# Minibinder mutations against a Cyanobacteriota lipoprotein

The target is a lipoprotein from Cyanobacteriota.

Target sequence: MIRVALLFSLVLVTGCSSPRPTPRPDLNGLLRQSVNSRRDPSLGGRWLASLGQRNGRERVELIDLRNRSPVPLPGLNRADAQPISVSVSGDGQRLAVVQQREDRTELVLYRRKIGATQRLPLDPPGVPRSVSLDGSGRRLAVQVSRNGRWDVDLIRLP

Starting binder sequence: MDELRVKAANSFILKLVFIYIEFIDWEFFDKDGELKVDIKFKPDKITEEEKEEFLKRIEEYTKIF

This is the structural model for those sequences.
Amino acid sequence: MIRVALLFSLVLVTGCSSPRPTPRPDLNGLLRQSVNSRRDPSLGGRWLASLGQRNGRERVELIDLRNRSPVPLPGLNRADAQPISVSVSGDGQRLAVVQQREDRTELVLYRRKIGATQRLPLDPPGVPRSVSLDGSGRRLAVQVSRNGRWDVDLIRLP
Amino acid sequence: MDELRVKAANSFILKLVFIYIEFIDWEFFDKDGELKVDIKFKPDKITEEEKEEFLKRIEEYTKIF
């Protein structure tokens, strides 16, 4: 059996004074139940955002890990848009989404209190592929394809 | 460590586990706000080439962030 330790993986050291990592049974339990129906997870505090499969379509889903309950996202999962990447803020109130419409891929910010998306422009223009929203919800990293190369844009949000 | 980079690393590790879910045993932990994962490859489900691809993807993504 081969063990692979990541750079930030669990370290168990006899005689070490370092604090031990704390298991995440909330996350582990949910993912063991439903990981085959999900992809592209993003964790923000107690909130898990992902792309969930429903009737052959992927939709953005948000789960409150305290009770494993789905959260309504009115105005987000439009019939004419296919999500390809999602990230959620630490308070669960903002989701950054990359979504594909018929002839374009766009980056949007969804704010739960408003129930609406706002398109975020990319400068210079490019095709967004993935997003990561920080805990505060005010900083966003976007992987963008431009002229056959991958860039990472850092965007500040109000 | 910058909070945005920590968040991106946590998201990357989650996404990577999902990609290789049928080939690994995994468990997530929290350490000082950072998401950690203990991974064991399933020896009857993964080839040496797939293991090396997994490790290469980790290395590639850490260079971005």
């Amino acid at each position: 059996m081969i063990r692979v330790a990541l750079l930030f993986s669990l370290v168990l050291v006899t005689g070490c004074s370092s604090p031990r990592p704390t298991p995440r049974p909330d996350l582990n339990g949910l993912l063991r139940q439903s990981v085959n129906s999900r992809r592209d997870p993003s964790l923000g505090g107690r909130w898990l955002a992902s792309l969930g499969q429903r009737n052959g379509r992927e939709r953005v889903e948000l789960i409150d890990l305290r009770n494993r309950s789905p959260v309504p996202l009115p105005g987000l999962n439009r019939a004419d848009a296919q999500p390809i990447s999602v990230s959620v803020s630490g308070d669960g109130q903002r989701l950054a989404v990359v979504q594909q419409r018929e002839d374009r891929t766009e980056l949007v910010l969804y704010r739960r209190k408003i129930g609406a998306t706002q398109r975020l422009p990319l400068d210079p223009p490019g095709v967004p592929r993935s997003v990561s929203l920080d805990g505060s919800g005010r900083r966003l990293a976007v992987q963008v394809s431009r002229n056959g190369r991958w860039d990472v844009d850092l965007i500040r949000l109000p | 460590m910058d909070e945005l980079r920590v968040k991106a690393a946590n998201s990357f590790i989650l996404k990577l586990v999902f990609i290789y879910i049928e080939f690994i045993d995994w468990e997530f932990f929290d350490k000082d706000g950072e998401l950690k994962v203990d991974i064991k490859f399933k020896p009857d489900k993964i080839t040496e080439e797939e293991k090396e691809e997994f490790l290469k993807r980790i290395e590639e993504y850490t260079k971005i962030f």

All structures and binding outcomes here are computed predictions, with no measurements behind them.

## Phe41Val

Phe41Val is expected to hurt, so the starting design remains the parent sequence. Phe41, on the binder's third strand, has no consistent contact with the target, yet the variant cannot be placed reliably. Contacts do not explain this; the smaller side chain may support the binder's fold less well.

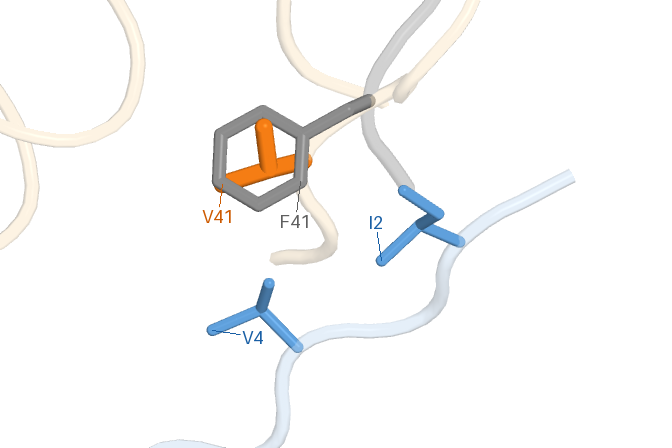
Phe41Val on the parent pose, with the old side chain gray, the new one orange, and target Ile2 and Val4 blue. Only one of the repeated predictions is pictured each time, with dashes for its possible hydrogen bonds; only those that persist from model to model count as bonds in the text.

## Phe18Tyr

Phe18Tyr leaves predicted binding about the same and is not kept. On the binder's first helix, Phe18 lies against target Leu31, Val35, Arg38, Arg39 and Pro41. Tyrosine, which adds a hydroxyl, retains only Arg39 and Pro41. The pose shifts, bringing binder Phe12 to target Ser130 and binder Phe65 to target Val152, which may compensate.

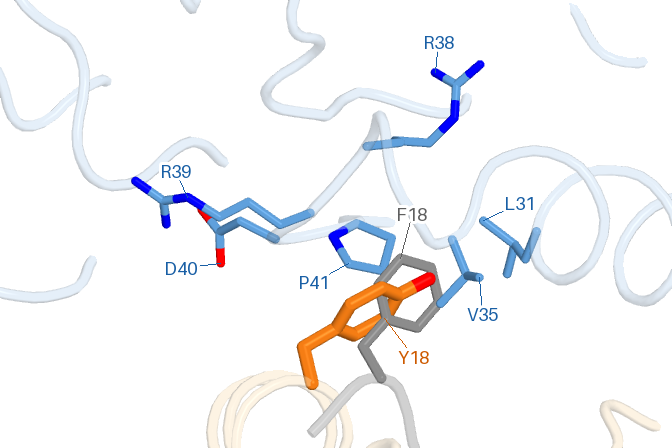
Phe18Tyr with target Leu31, Val35, Arg38, Arg39 and Pro41.

## Leu14Asp

Leu14Asp is a predicted loss and is dropped. Leu14, on the first helix, rests against target Leu27 and Pro41, whereas the variant has no dependable binding mode. Burying a carboxylate against these nonpolar side chains probably strips it of water without offering a polar partner.

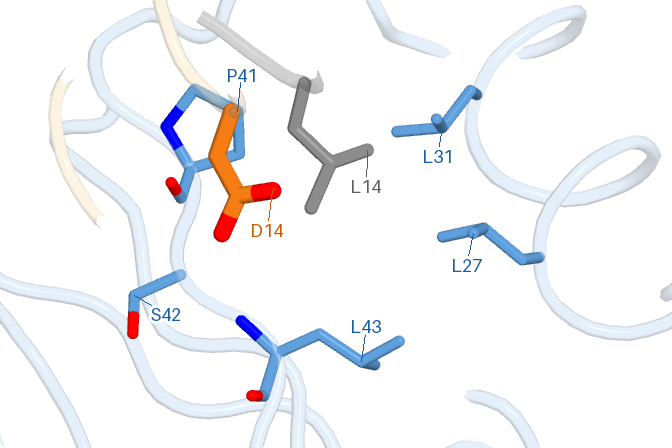
Leu14Asp on the parent pose, with target Leu27, Leu31 and Pro41.

## Leu4Glu+Val37Gln

The Leu4Glu+Val37Gln variant is expected to be a weaker binder and is set aside. First-strand Leu4 contacts target Asp134, Arg139 and Ala141, while third-strand Val37 only grazes target Leu10. With both made polar, the binder's placement is uncertain. Glu4 might be repelled by target Asp134, but neither mutation is isolated.

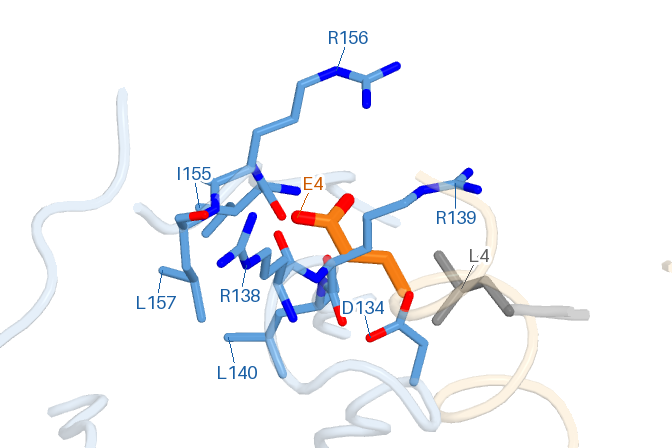
Leu4Glu on the parent pose, with target Asp134, Arg138 and Arg139.

## Phe28Trp+Ile64Val

Phe28Trp+Ile64Val is expected to hurt, and the parent sequence stands. Second-strand Phe28 sits against target Leu27 and Leu31, and its backbone hydrogen-bonds to target Arg24 and Asn28. Binder Ile64, in a loop, has no lasting target contact. No trustworthy complex emerges. The larger indole may fit poorly against the leucines, though Val64 could also contribute.

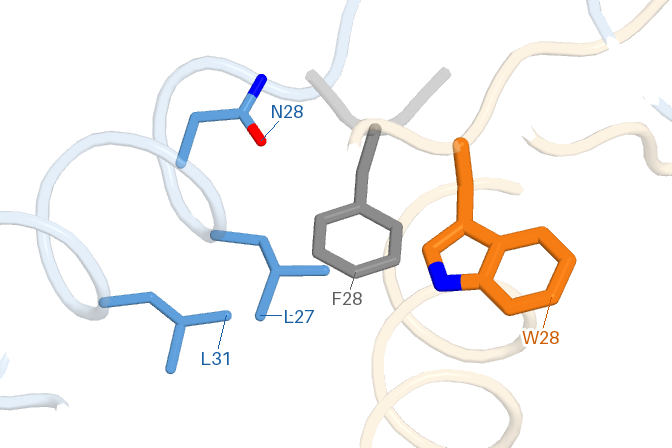
Phe28Trp on the parent pose, with target Leu27, Asn28 and Leu31.

## Leu4Arg

Leu4Arg gives a predicted loss and is discarded. Leucine's fit against target Asp134, Arg139 and Ala141 gives way to an unresolved pose. Arginine could in principle pair with the aspartate, but it also brings like charge toward Arg139, so this mixed patch may better suit a compact, neutral side chain.

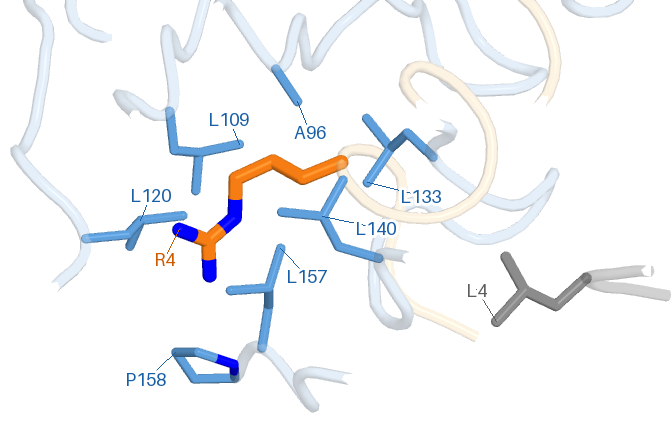
Leu4Arg on the parent pose, with target Leu133, Leu140 and Leu157.

## Leu4Phe+Phe18Gln

With Leu4Phe+Phe18Gln, the design is expected to be a weaker binder, and neither mutation is kept. Position 4 gains bulk beside target Asp134, Arg139 and Ala141, while position 18 trades its ring against target Leu31, Val35 and Pro41 for a polar amide. Either could matter, and the modelled complex is too uncertain to separate them.

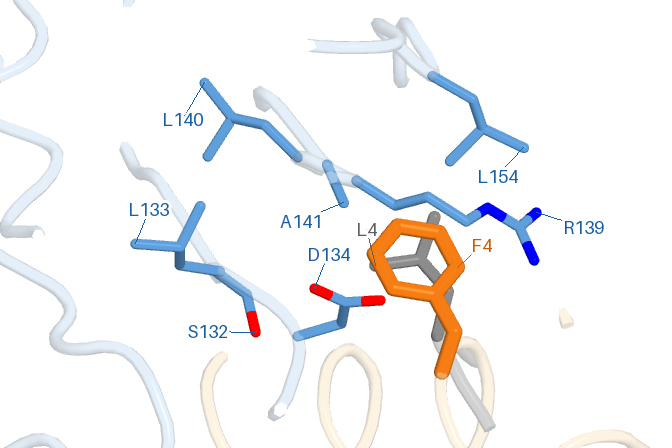
Leu4Phe with target Asp134, Arg139, Ala141 and Leu154.

## Glu27Gln

Glu27Gln is expected to hurt and is not adopted. Second-strand Glu27 only brushes target Pro23, Asn28 and Arg32, yet the variant lacks a well-defined pose. Glutamine has nearly the same shape without the charge, which suggests that attraction to Arg32 matters even without close contact.

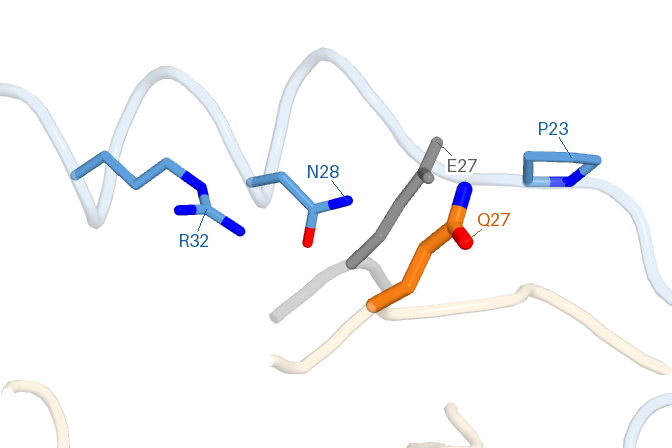
Glu27Gln with target Pro23, Asn28 and Arg32.

## Asp30Glu+Phe65Leu

Asp30Glu+Phe65Leu is a predicted gain and becomes the parent sequence. On the second strand, Glu30 preserves aspartate's backbone pairing with target Thr22 but loses its packing against target Arg24. The binder's terminal residue 65 has no regular target contact before or after.

The pose shifts: binder Phe12 meets target Ser130 and Val131, binder Leu4 exchanges target Asp134 and Ala141 for Leu154, and binder Glu3 leaves the like charge of Asp134. Added helix packing and less repulsion may explain the result, but neither mutation can be credited alone.

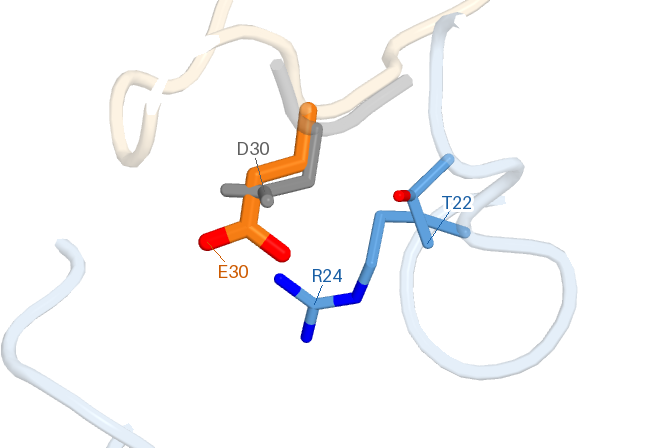
Asp30Glu with target Thr22 and Arg24.

## Phe28Arg

Phe28Arg brings a large predicted loss and is dropped. The parent's ring covers target Leu27 and Leu31 while its backbone bonds to target Asn28; with arginine, no reliable arrangement is found. A flexible, charged side chain is probably a poor match for this hydrophobic patch.

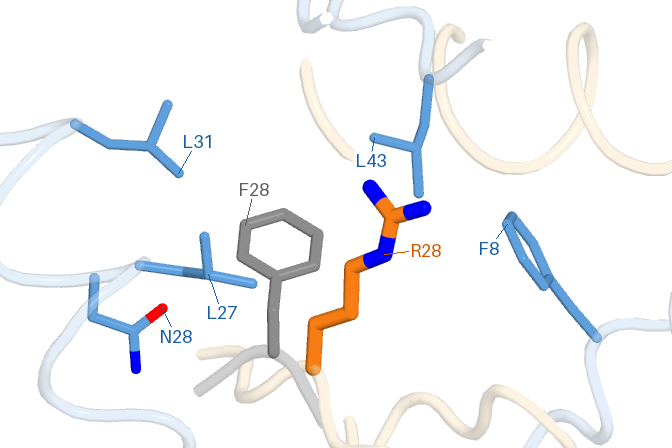
Phe28Arg with target Leu27, Asn28, Leu31 and Leu43.

## Phe18Tyr with Glu30 and Leu65 present

On the current parent sequence, Phe18Tyr is expected to help greatly, and it is carried forward. Phenylalanine contacts target Leu31, Arg38, Arg39 and Pro41, and tyrosine again keeps only Arg39 and Pro41. As the pose moves, binder Leu4 gains target Leu140 and Ala141, and binder Lys7 meets target Asp134. Binder Lys15 loses hydrogen bonds to the backbone of target Pro41 and Val86.

The local contacts do not account for the gain. The same mutation is neutral in the starting design, so its value appears to depend on the surrounding sequence and pose.

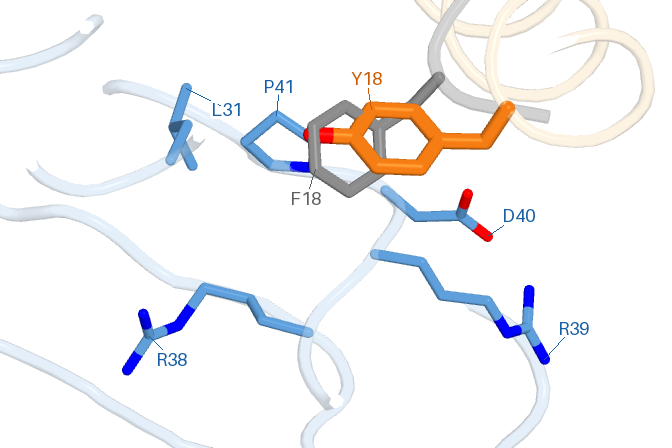
Phe18Tyr with target Leu31, Arg38, Arg39 and Pro41.

## Trp26Phe

The Trp26Phe variant is expected to be a much weaker binder, so tryptophan stays. Second-strand Trp26 spans target Leu31 and Arg32. Phenylalanine keeps the Arg32 contact and the backbone hydrogen bond to it, but no longer reaches Leu31; elsewhere, binder Ser11 loses its bond to target Ser132. An aromatic ring alone seems insufficient without the indole's reach.

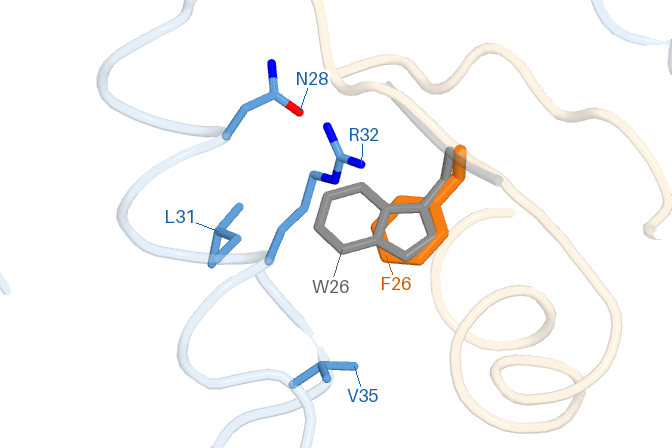
Trp26Phe with target Asn28, Leu31, Arg32 and Val35.

## Lys31Leu

Lys31Leu is a predicted loss and is set aside. Second-strand Lys31 only skims target Leu10, Pro19 and Pro21, whereas leucine settles against Pro19, Arg20 and Pro21. That closer fit does not explain the outcome. The cost may lie elsewhere: binder Ser11 loses its hydrogen bond to target Ser132, and binder Lys15 trades target Ile84 for Ser85.

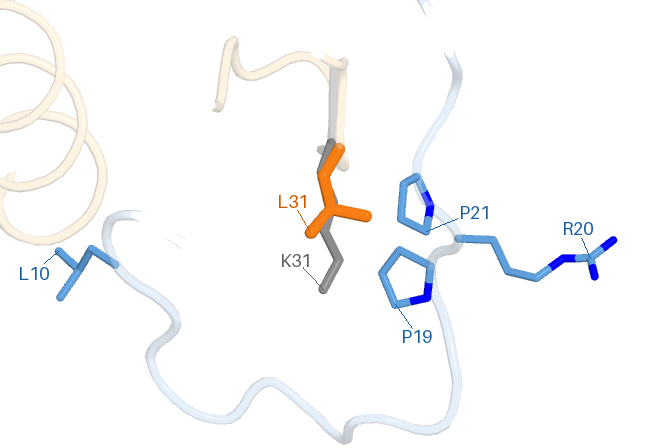
Lys31Leu with target Leu10, Pro19, Arg20 and Pro21.

## Tyr18Trp

Tyr18Trp is expected to hurt considerably and is not kept. Tryptophan retains tyrosine's contacts with target Arg39 and Pro41, adds Leu31 and Val35, and hydrogen-bonds to the Arg38 backbone. However, binder Phe28 and Leu35 both lose target Pro41. The bulkier ring may make its own contacts at the expense of the neighbouring strands' fit.

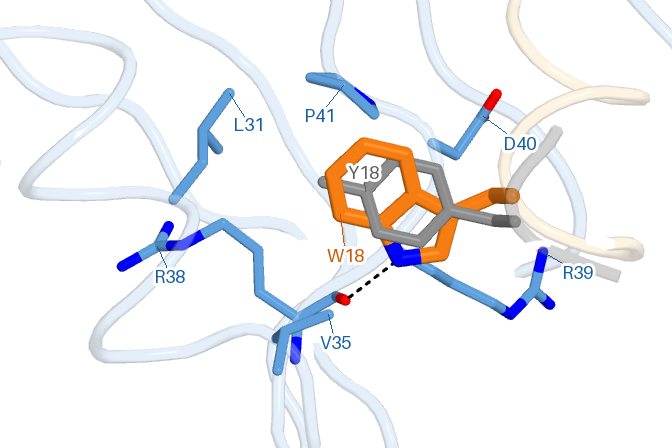
Tyr18Trp with target Leu31, Val35, Arg38, Arg39 and Pro41.

## Ala9Asn

Ala9Asn yields a large predicted gain and joins the parent sequence. Neither residue at this binder loop position contacts the target consistently, but the pose changes. Binder Ser11 gains hydrogen bonds to target Ser42 and Ser87, while binder Leu4 leaves target Arg139, Leu140 and Ala141. Asparagine often stabilizes turns and helix starts, so it may act indirectly by repositioning the first helix.

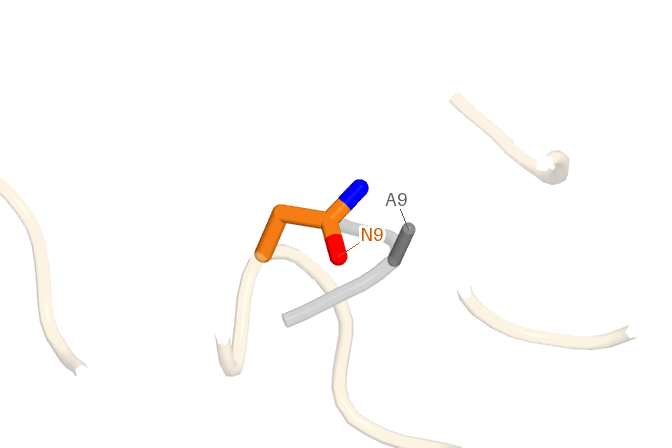
Ala9Asn with the earlier binder laid onto the new pose and no target residue close enough to draw.

## Leu14Ile+Trp26Ile

Leu14Ile+Trp26Ile is expected to make a much weaker binder and is discarded. At binder position 14, isoleucine keeps target Pro41 and swaps Ser42 for Leu43. At position 26, it keeps target Asn28 but loses Leu31 and Arg32. Binder Tyr18 also loses its hydrogen bond to the target Leu31 backbone. The resemblance to Trp26Phe points toward the missing indole, although Ile14 may share responsibility.

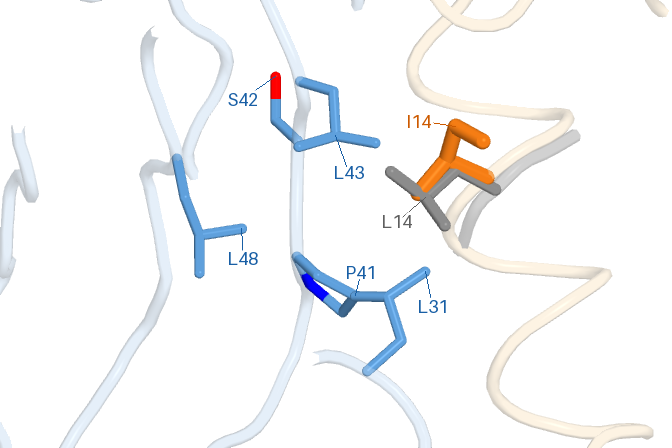
Leu14Ile with target Pro41, Ser42 and Leu43.

## Trp26Asp

A large predicted loss follows Trp26Asp, leaving the parent sequence unchanged. Tryptophan lies across target Asn28, Leu31 and Arg32, while the variant cannot be positioned with any certainty. Aspartate might attract Arg32, but it is probably too short and polar to replace the indole's broad surface.

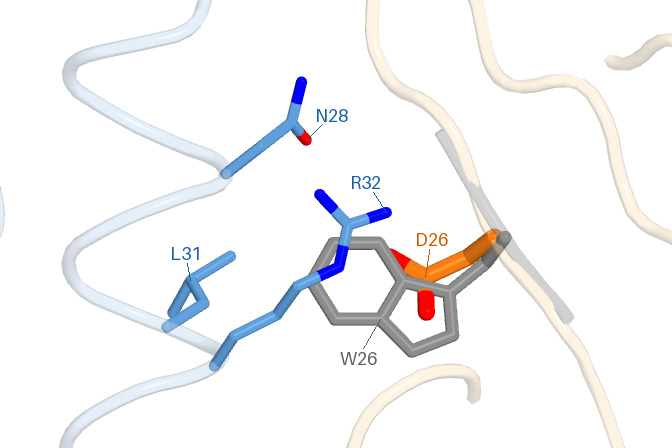
Trp26Asp on the parent pose, with target Asn28, Leu31 and Arg32.

## Tyr18Met

Tyr18Met is expected to make little difference, and tyrosine is retained. In this parent sequence, Tyr18 contacts target Leu31, Val35, Arg38 and Pro41 and hydrogen-bonds to the backbone of Leu31 and Ser34. Methionine keeps only the packing against Leu31 and Pro41, while binder Lys15 gains contact with Pro41. Neither the ring nor its hydrogen bonds appear essential here.

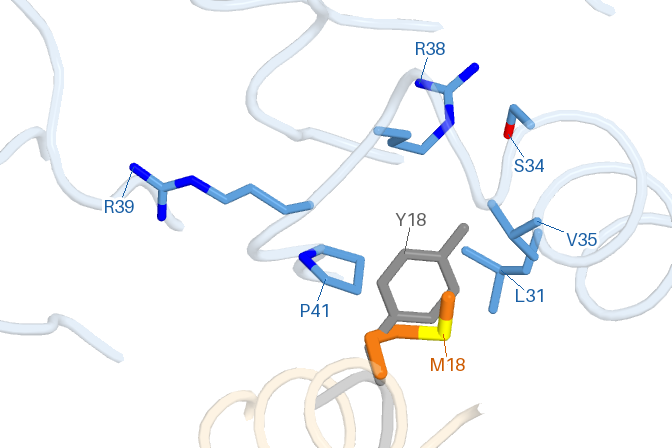
Tyr18Met with target Leu31, Ser34, Val35, Arg38 and Pro41.

## Glu30Ile+Lys31Arg

Glu30Ile+Lys31Arg is expected to hurt severely and is dropped. Binder Glu30 pairs with the backbone of target Thr22 and now forms a salt bridge with target Arg24. Binder Lys31 bonds to the backbone of target Pro19 and lies against Pro21. The variant has no convincing placement. Isoleucine cannot form the salt bridge, a plausible cause, but the effect of Arg31 is not separated.

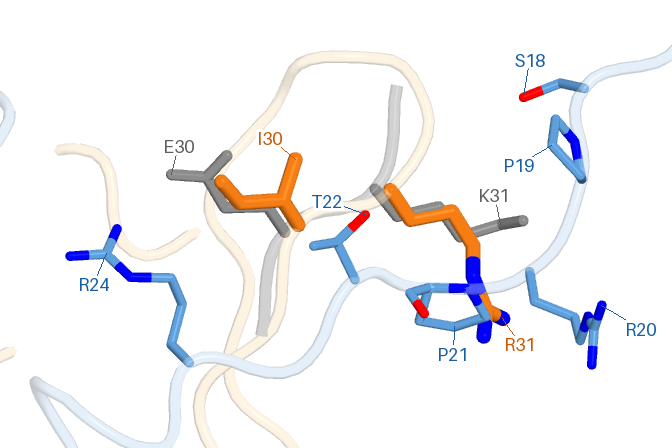
Glu30Ile+Lys31Arg on the parent pose, with target Pro19, Pro21, Thr22 and Arg24.

## Ala9Asn+Phe18Tyr+Asp30Glu+Phe65Leu

The best design overall carries these four mutations. It is expected to be a much stronger binder than the starting design, and its interface is modelled with confidence.

Final binder sequence: MDELRVKANNSFILKLVYIYIEFIDWEFFEKDGELKVDIKFKPDKITEEEKEEFLKRIEEYTKIL

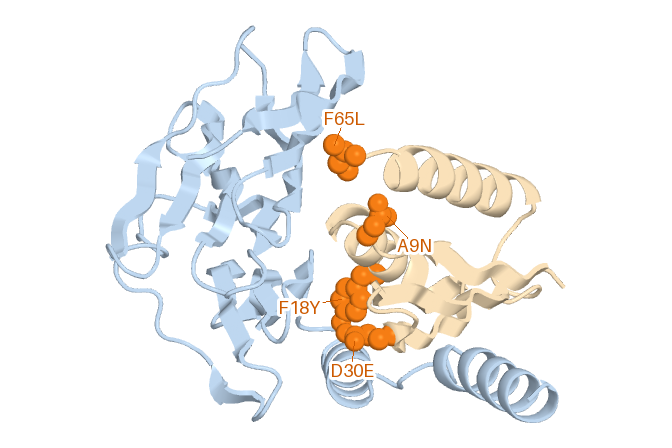
The final complex, with the target pale blue, the binder pale orange and side chains that differ from the start as orange spheres.

## What this target wants from a binder

The predictions favor hydrophobic cover over target Leu27, Leu31 and Pro41, supplied by the binder's first helix and second strand. That means tryptophan at binder position 26, phenylalanine at 28 and a nonpolar residue such as leucine at 14. Position 18 accepts tyrosine or methionine in the final setting, though its preferences depend on context.

Around this patch, the favored design uses polar side chains. Binder Glu27 and Glu30 pair with target Arg32 and Arg24 respectively, and binder Lys31 bonds to the target Pro19 backbone. Asparagine is favored at binder position 9 despite lacking a direct partner. Other modelled contacts are untested by mutation: binder Ser11 with target Ser42 and Ser87, binder Phe12 with the target strand around Val131, and binder Lys15 with target Asp40.

The predictions argue against aspartate at binder position 14, arginine at 4 or 28, smaller residues at 26, tryptophan at 18, leucine at 31, neutralizing Glu27 and shrinking Phe41. They also favor judging the whole interface, since a side chain can gain contacts while the design's expected binding weakens.